# Fitting a nanobody to a cyanobacterial anti-sigma factor antagonist

A helical lysine stood at the centre of this site on an anti-sigma factor antagonist from Cyanophyceae. Lysine offers a binder both a charged tip for polar partners and a hydrocarbon stem to pack against.

Target sequence: MFKVFQPNQFVTEVNAFEIREWVQDSISKGANHLLIDFQDVTFINSSGLGALAIALKMVRDAGCRLAICSLSAQARMTLEIAGMDRAFEIYACSDEFKRNTLEVQAQGV

Starting nanobody sequence: QVQLQESGGGLVQAGGSLRLSCAASRSISDFLAMNWYRQPPGMQRELVATILINGYTDYADSVKGRFTISRDRARNTVYLQMNSLKPEDTGVYYCNALPLRYSPSGDPDYWGQGTQVTVSS

Structure prediction before any mutation:
């Protein structure tokens, strides 16, 4: 089961709690493939990176999968500077993530 | 391939303090997170404290204000300072490291062997 969260404008301390709650709710509802879609995100700061790292840890602890997609140049650079770009499964768009997920399920992963 | 070695456990009176150490066999900058878990007698292992690669920390509600996680990157060591200890803090404390790099095949977390903490009333 797929769940997608689309943050609005930024990922910072302002919406860190919302991301954490969405992850927790999605896992509790039986989602095993989670995606954060950065399509509308123009800015991410160090607090936002912290929120993403916490979300990733929560998802890995639950045995679930978390990916991100549609990164702006600013968001990608921010992740790369922090060394966190390698921590995430990154897709160009949500359709690419969904296609990959169907293939992984067919292979029994 | 990554070894985590805990130390600093022991017997302490309620209200006392202990500091746990976790020495990693390689750079702790290679991990997304370093964690302390504990397993109380007859119970499941539970997360106690987390420190992320960017320095952000988080704690279980039961230990907030009493426990502090910190790190020394030069020594590749993570610490858990435990103050105002209570009998319910008794358990085996485990160091855990979550790898930084994503692997689709899913490399496991790394775990230490655990150190016993016993808090007497």
């Amino acid at each position: 089961m797929f769940k997608v969260f689309q943050p609005n404008q930024f990922v910072t301390e302002v919406n860190a709690f919302e991301i954490r709650e969405w992850v927790q709710d999605s896992i509790s509802k039986g989602a095993n493939h989670l995606l954060i879609d950065f399509q509308d995100v123009t800015f991410i700061n160090s607090s936002g990176l912290g929120a993403l790292a916490i979300a990733l840890k929560m998802v890995r602890d639950a045995g679930c999968r978390l990916a991100i997609c549609s990164l702006s140049a600013q968001a990608r650079m921010t992740l790369e500077i922090a060394g966190m770009d390698r921590a995430f499964e990154i897709y160009a768009c949500s359709d690419e993530f969904k296609r990959n997920t169907l293939e992984v399920q067919a292979q029994g992963v | 391939q990554v070894q985590l070695q805990e130390s600093g456990g022991g017997l302490v009176q309620a209200g006392g303090s202990l500091r746990l150490s976790c020495a990693a066999s390689r750079s702790i900058s290679d991990f997304l997170a370093m964690n302390w878990y504990r397993q109380p007698p007859g119970m499941q292992r539970e997360l106690v404290a987390t420190i992320l690669i960017n320095g952000y920390t988080d704690y279980a509600d039961s230990v907030k204000g009493r426990f502090t996680i910190s790190r020394d990157r030069a020594r590749n060591t993570v610490y858990l300072q435990m103050n105002s200890l209570k009998p319910e803090d008794t358990g085996v404390y485990y160091c855990n490291a979550l790898p930084l790099r994503y692997s689709p095949s899913g490399d496991p977390d790394y775990w230490g062997q655990g150190t016993q903490v016993t808090v007497s009333s």

All structures and outcomes here were computed, so experiments might show different effects on binding. Residues are numbered sequentially along each chain, without an antibody numbering scheme.

The lysine, target Lys57, shared its helix with Ala53, Leu56, Arg60 and Asp61, next to a stretch carrying Met84 and Arg86. In the starting model it touched nanobody Asn35 and Leu98 and hydrogen-bonded to framework Tyr37. Each step made one mutation in the current lead, the best design up to that point.

## CDR3 and the target's arginines

Step 1, R101G in CDR3, was predicted to be damaging. Nanobody Arg101 had sat near the like charge of target Arg86, but the glycine variant could not be placed reliably on the target. Added loop flexibility may have outweighed any relief from repulsion.

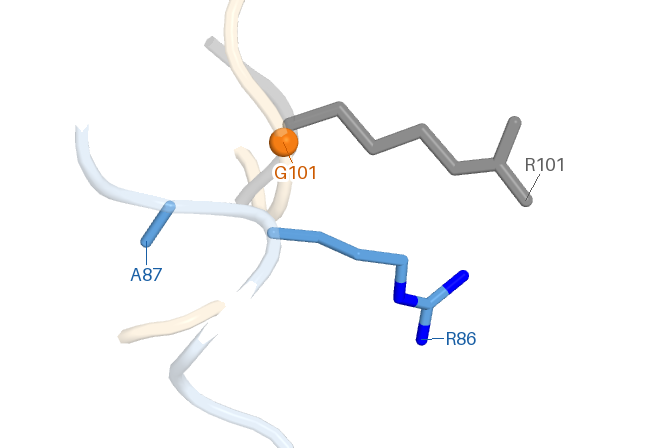
R101G beside target Arg86 and Ala87, with the old side chain in gray, the new one in orange and target residues in blue. Each close-up shows one of several predicted models, with close polar atoms joined by dashes; only those that persist from model to model count as bonds in the text.

In step 2, L98M was predicted to be advantageous, and the variant became the current lead. Leucine had rested against target Lys57 and Arg60. Methionine kept both and reached target Leu56, which nanobody Leu32 ceased to touch. A longer, unbranched chain probably followed the helix surface more easily.

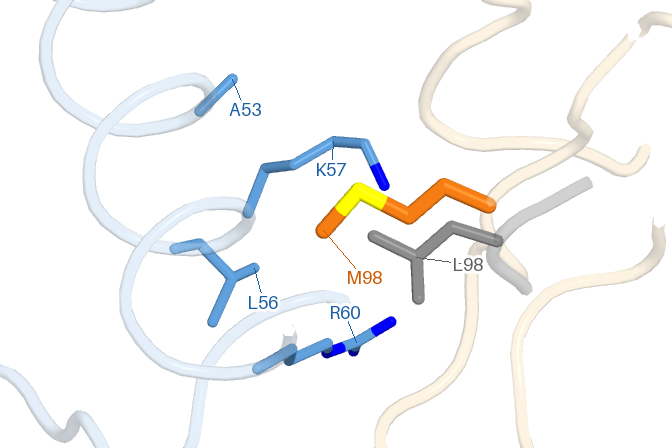
L98M with target Ala53, Leu56, Lys57 and Arg60.

The prediction for step 3, P99I, was damaging. Nanobody Pro99 had only grazed target Arg60, yet isoleucine left the binding geometry uncertain. Proline restricts the backbone, so its value may have lain in shaping CDR3.

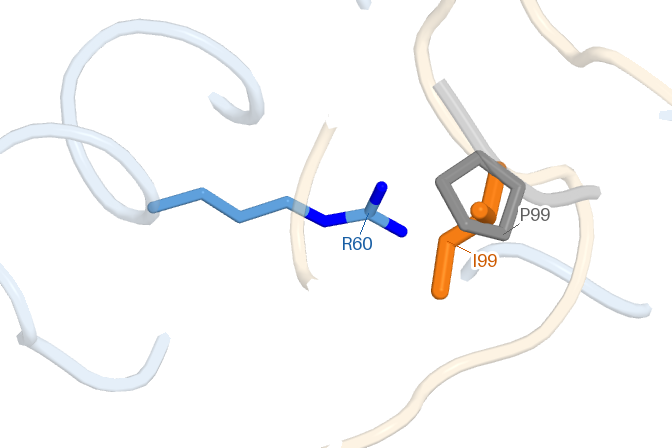
P99I near target Arg60.

Step 4 introduced M98A, which was computed to be damaging. Methionine had covered target Leu56, Lys57 and Arg60, and with alanine no dependable complex emerged. A methyl group was presumably too short to span that surface.

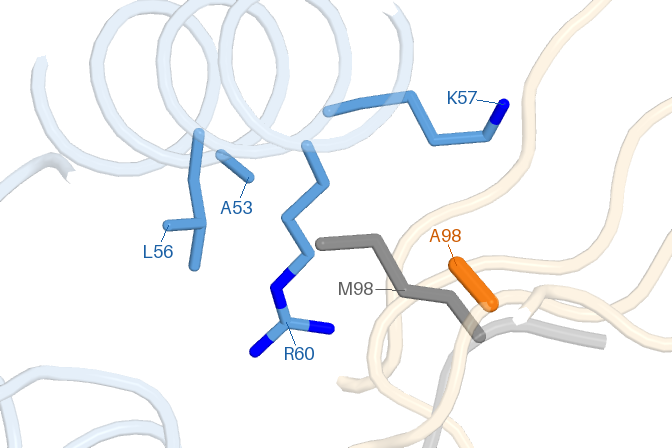
M98A with target Ala53, Leu56, Lys57 and Arg60.

Y102W, in step 5, was predicted to be tolerated, with no clear change, and was not kept. Both rings touched target Glu89, and the backbone hydrogen bond to target Arg86 survived. Tryptophan gave up tyrosine's hydrogen bond to Glu89 but added packing against target Ala87 and Phe88. Meanwhile, target Arg60 gained a hydrogen bond with the backbone of nanobody Asp107 and a salt bridge with nanobody Asp109. The added contacts brought no evident net benefit.

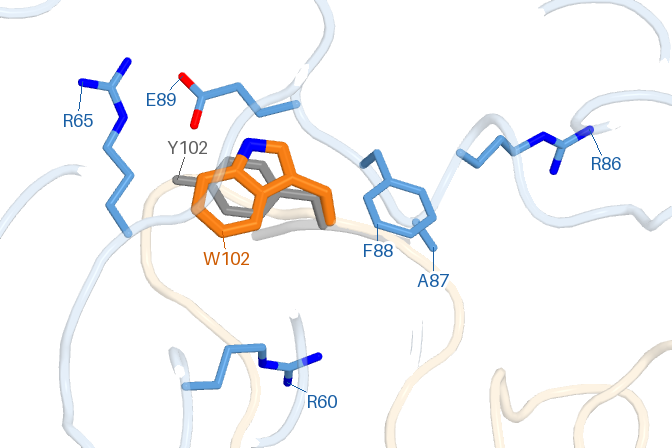
Y102W among target Arg60, Arg86, Ala87, Phe88 and Glu89.

## CDR2 on the central helix

Step 6, L52F, was predicted to be strongly advantageous and was carried forward with Met98. Leucine had packed only against target Ala53, whereas phenylalanine extended to Ile54 and Lys57. The broad ring plausibly suited the nonpolar patch formed by alanine, isoleucine and the lysine stem. Nearby, nanobody Thr50 gained packing against target Lys57 as nanobody Tyr37 lost it, and nanobody Asn54 met target Met84. Nanobody Leu32 moved from target Met84 and Ala87 to Leu56.

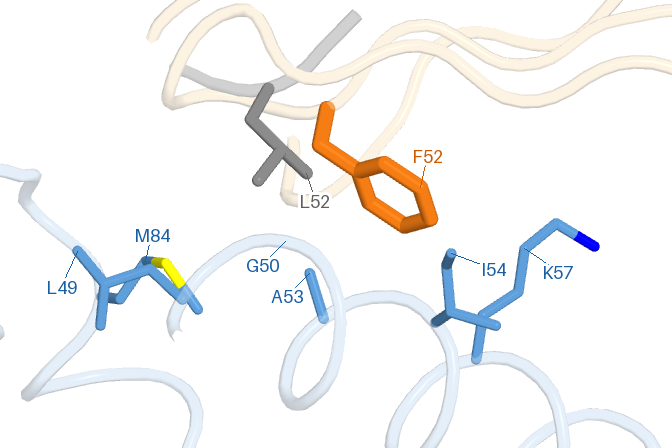
L52F with target Ala53, Ile54, Lys57 and Met84.

## CDR3 beside target Gly83 to Ala87

For step 7, L100R, the prediction was severely damaging. The backbone of nanobody Leu100 had hydrogen-bonded to target Arg60. Arginine instead lay against target Gly83 and bonded to its backbone, and among other shifts nanobody Phe52 lost target Lys57. A positive charge was probably a poor match for a region flanked by target arginines.

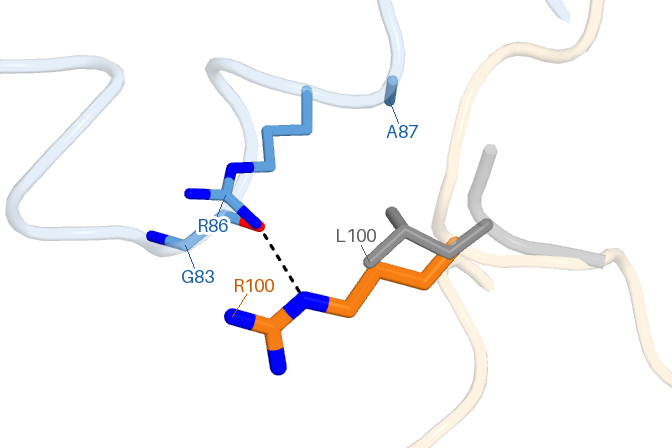
L100R near target Gly83, Arg86 and Ala87.

L100F, in step 8, was also predicted to be highly damaging. Phenylalanine kept the backbone bond to target Arg60 and packed against Arg86 and Ala87. Nanobody Thr50 and Tyr102 lost their packing against target Lys57 and Glu89 respectively, while other contacts formed. These exchanges did not clearly explain so large a penalty, although the ring may have been too bulky.

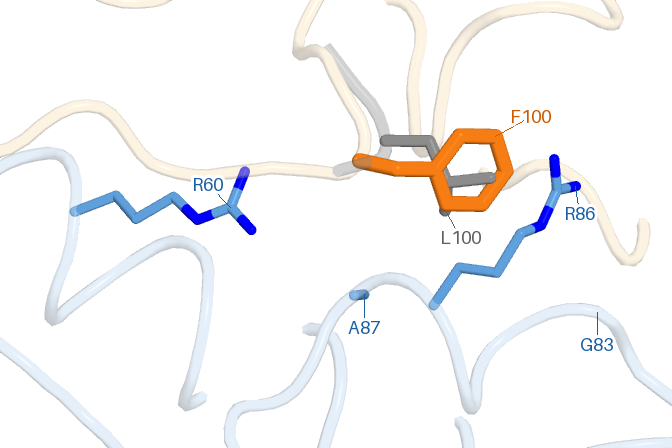
L100F with target Arg60, Gly83, Arg86 and Ala87.

## Around target Lys57 and Arg60

Step 9 made F52M, modelled as strongly damaging. Methionine retained target Ala53 but lost the ring's contacts with Ile54 and Lys57. The bond from nanobody Leu100 to target Arg60 also disappeared. A flexible hydrophobic chain apparently could not replace a flat aromatic surface here.

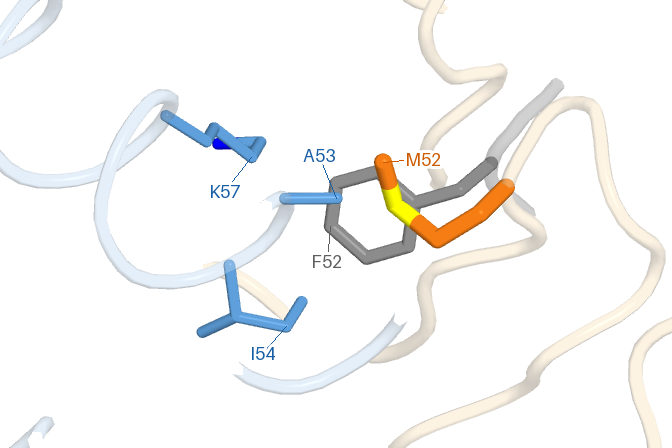
F52M facing target Ala53, Ile54 and Lys57.

In step 10, the CDR1 mutation N35Y was predicted to be severely damaging. Asparagine had made only glancing contact with target Lys57 in the current lead, and the tyrosine variant had no trustworthy bound arrangement. Crowding near the lysine was a possible cause.

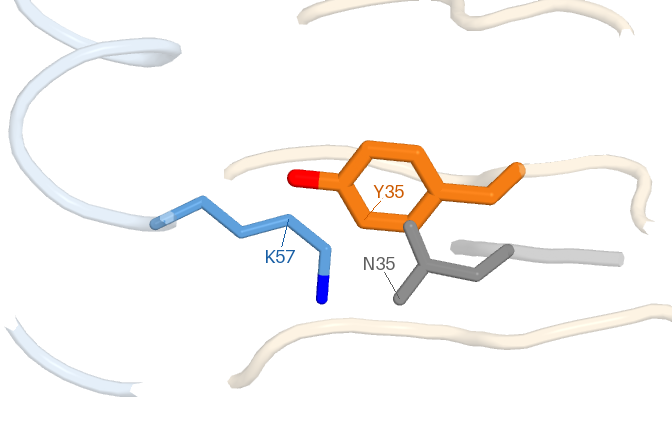
N35Y beside target Lys57.

P99Y came out as damaging in the prediction for step 11. Proline and tyrosine each made a backbone hydrogen bond to target Arg60, so the contacts did not explain the loss. As with isoleucine, the result was consistent with proline supporting the loop's shape.

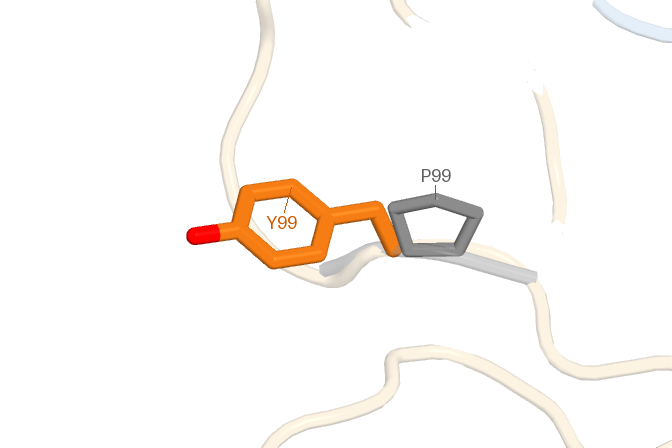
P99Y, with no target residue close enough to be drawn.

Step 12, N35S, was predicted to be advantageous and joined Phe52 and Met98 in the current lead. Serine, like asparagine, scarcely reached target Lys57. The gains appeared elsewhere, as framework Leu47 settled against that lysine and nanobody Tyr102 hydrogen-bonded to target Glu89. Taken with N35Y, this suggested that a small residue left room for its neighbours to fit.

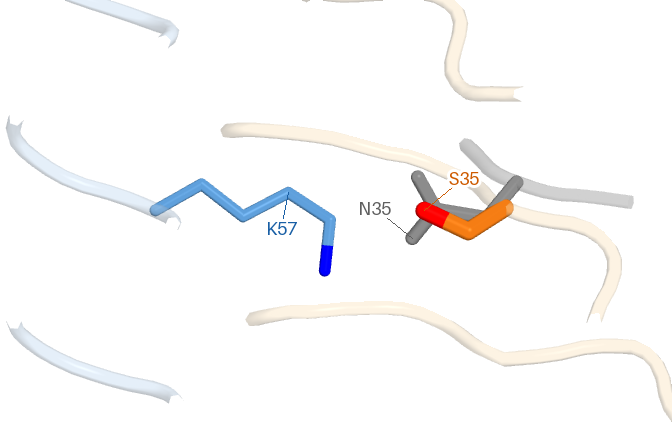
N35S beside target Lys57.

## The nonpolar contacts of CDR2 and CDR3

The computed effect of L100V, in step 13, was highly damaging. Leucine had packed against target Ala87 and made its backbone bond to Arg60, while valine merely skimmed these residues. Packing between nanobody Arg101 and target Arg86 was lost too. Valine is shorter and branches next to the backbone, so shape seemed to matter as well as hydrophobicity.

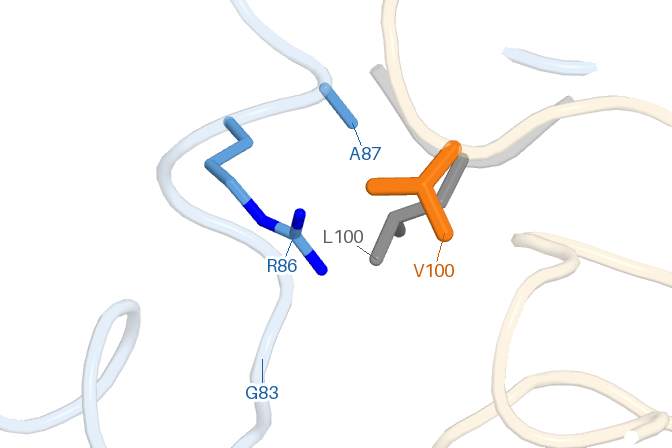
L100V near target Gly83, Arg86 and Ala87.

Step 14, the reversion F52L, was predicted to be strongly damaging. Leucine touched target Gly50 and Ala53 but missed Ile54 and Lys57, and a new hydrogen bond from nanobody Ser35 to the lysine did not compensate. The preference for phenylalanine thus held with either asparagine or serine at nanobody position 35.

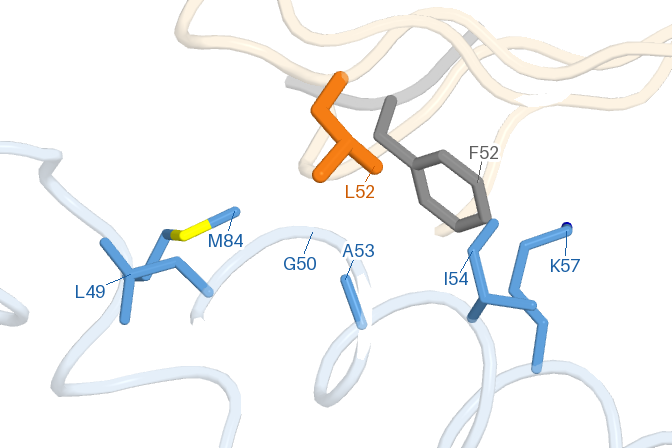
F52L with target Gly50, Ala53, Ile54 and Lys57.

In step 15, N54M in CDR2 was predicted to be advantageous and entered the current lead. Asparagine had leaned on target Met84, whereas methionine reached target Leu49, Ala53 and Ala82. Nanobody Leu32 picked up Met84, although nanobody Tyr102 lost its hydrogen bonds to target Arg86 and Glu89. Replacing a polar amide with a nonpolar chain likely suited this hydrophobic patch.

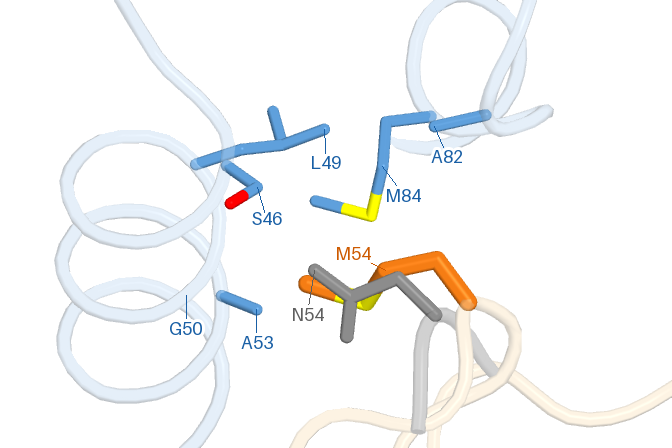
N54M among target Leu49, Ala53, Ala82 and Met84.

The reversion M98L, in step 16, was modelled as damaging. Both residues packed against target Lys57 and Arg60, so the contacts offered no explanation. Methionine was now preferred even without touching target Leu56, which argued against crediting that contact alone for step 2.

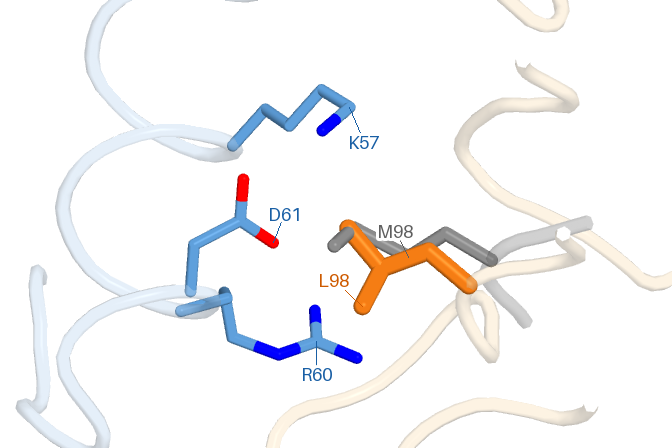
M98L with target Lys57, Arg60 and Asp61.

## CDR3 along target Arg86 to Glu89

Step 17, L100E, was predicted to be severely damaging. Glutamate made a backbone hydrogen bond with target Ala87 but lost leucine's packing against Arg86 and Ala87 and its bond to Arg60. Nanobody Met54 also left target Ala53 and Ala82. Despite the nearby arginines, a carboxylate apparently could not stand in for leucine's nonpolar fit.

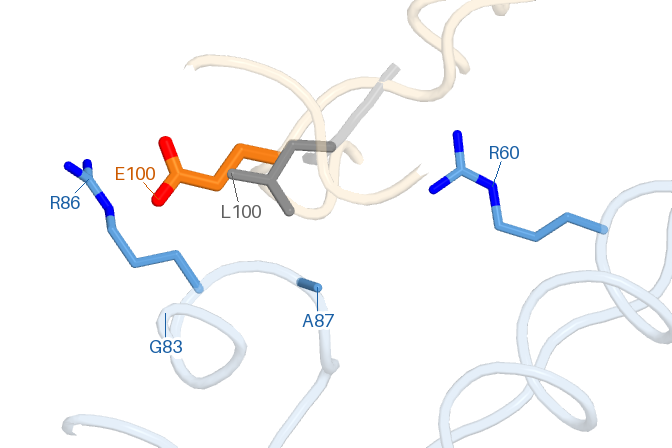
L100E with target Arg60, Gly83, Arg86 and Ala87.

In step 18, R101E was predicted to be tolerated, leaving the current lead unchanged. Glutamate still lay against target Arg86 and turned a like-charge pairing into a salt bridge, with no clear gain. The cost of stripping water from the charges may have offset their attraction.

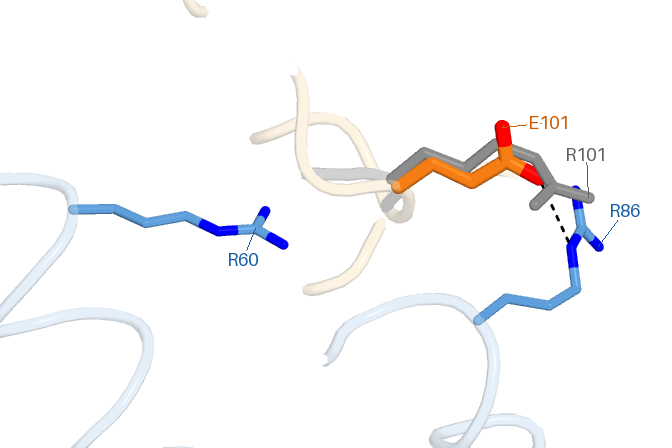
R101E near target Arg60 and Arg86.

Y102F, in step 19, was computed to be tolerated, essentially neutral, and was not adopted. Tyrosine had touched target Arg65 and Glu89. Phenylalanine kept Glu89 and made a backbone bond with target Arg86, while some packing was lost elsewhere. Together with Y102W, this suggested that the hydroxyl was dispensable.

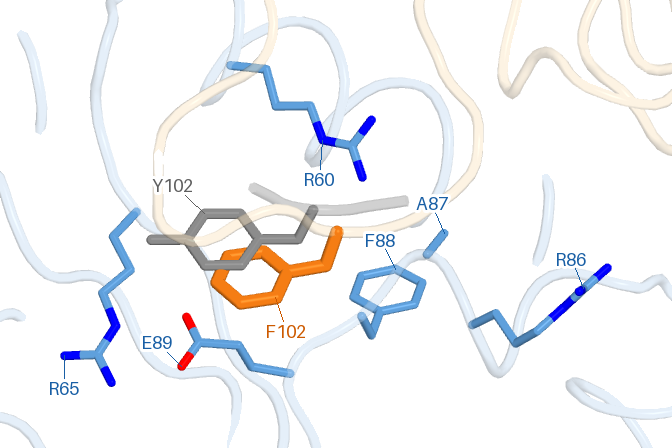
Y102F with target Arg65, Arg86 and Glu89.

## The interface as a whole

The best design carried N35S/L52F/N54M/L98M. It was predicted to be far better than the starting nanobody, and its interface was modelled with confidence.

Final sequence: QVQLQESGGGLVQAGGSLRLSCAASRSISDFLAMSWYRQPPGMQRELVATIFIMGYTDYADSVKGRFTISRDRARNTVYLQMNSLKPEDTGVYYCNAMPLRYSPSGDPDYWGQGTQVTVSS

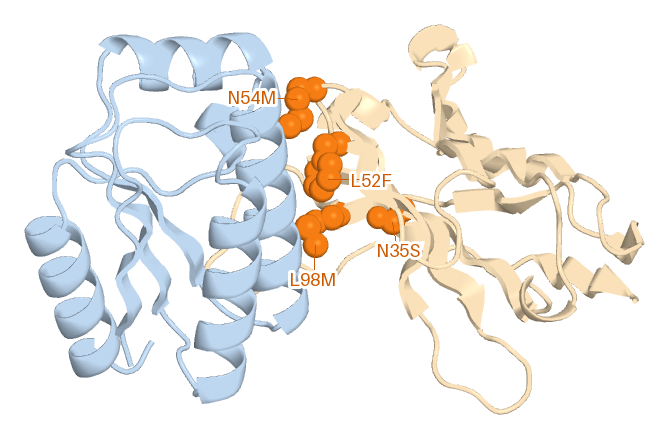
The final complex, with the target in pale blue, the nanobody in pale orange and the side chains that differ from the start as orange spheres.

The predictions favored a binder that enclosed target Lys57, with nanobody Leu47, Thr50, Phe52 and Met98 packed around it and Tyr37 supplying a hydrogen bond. Target Arg60 bonded to the backbone of nanobody Pro99 and Leu100. Nanobody Tyr56 and Asp58 covered target Ile54, and Asp58 formed a salt bridge with target Arg20, though neither position was varied.

On the nanobody, the preferred side chains were an aromatic ring at 52, long flexible nonpolar chains at 54 and 98, a small residue at 35, proline at 99 and leucine at 100. Position 101 accepted either charge, and 102 accepted each aromatic residue tried. The predictions disfavored bulk at 35, leucine or methionine at 52, shorter chains at 98, glycine at 101 and every tested replacement of Pro99 or Leu100.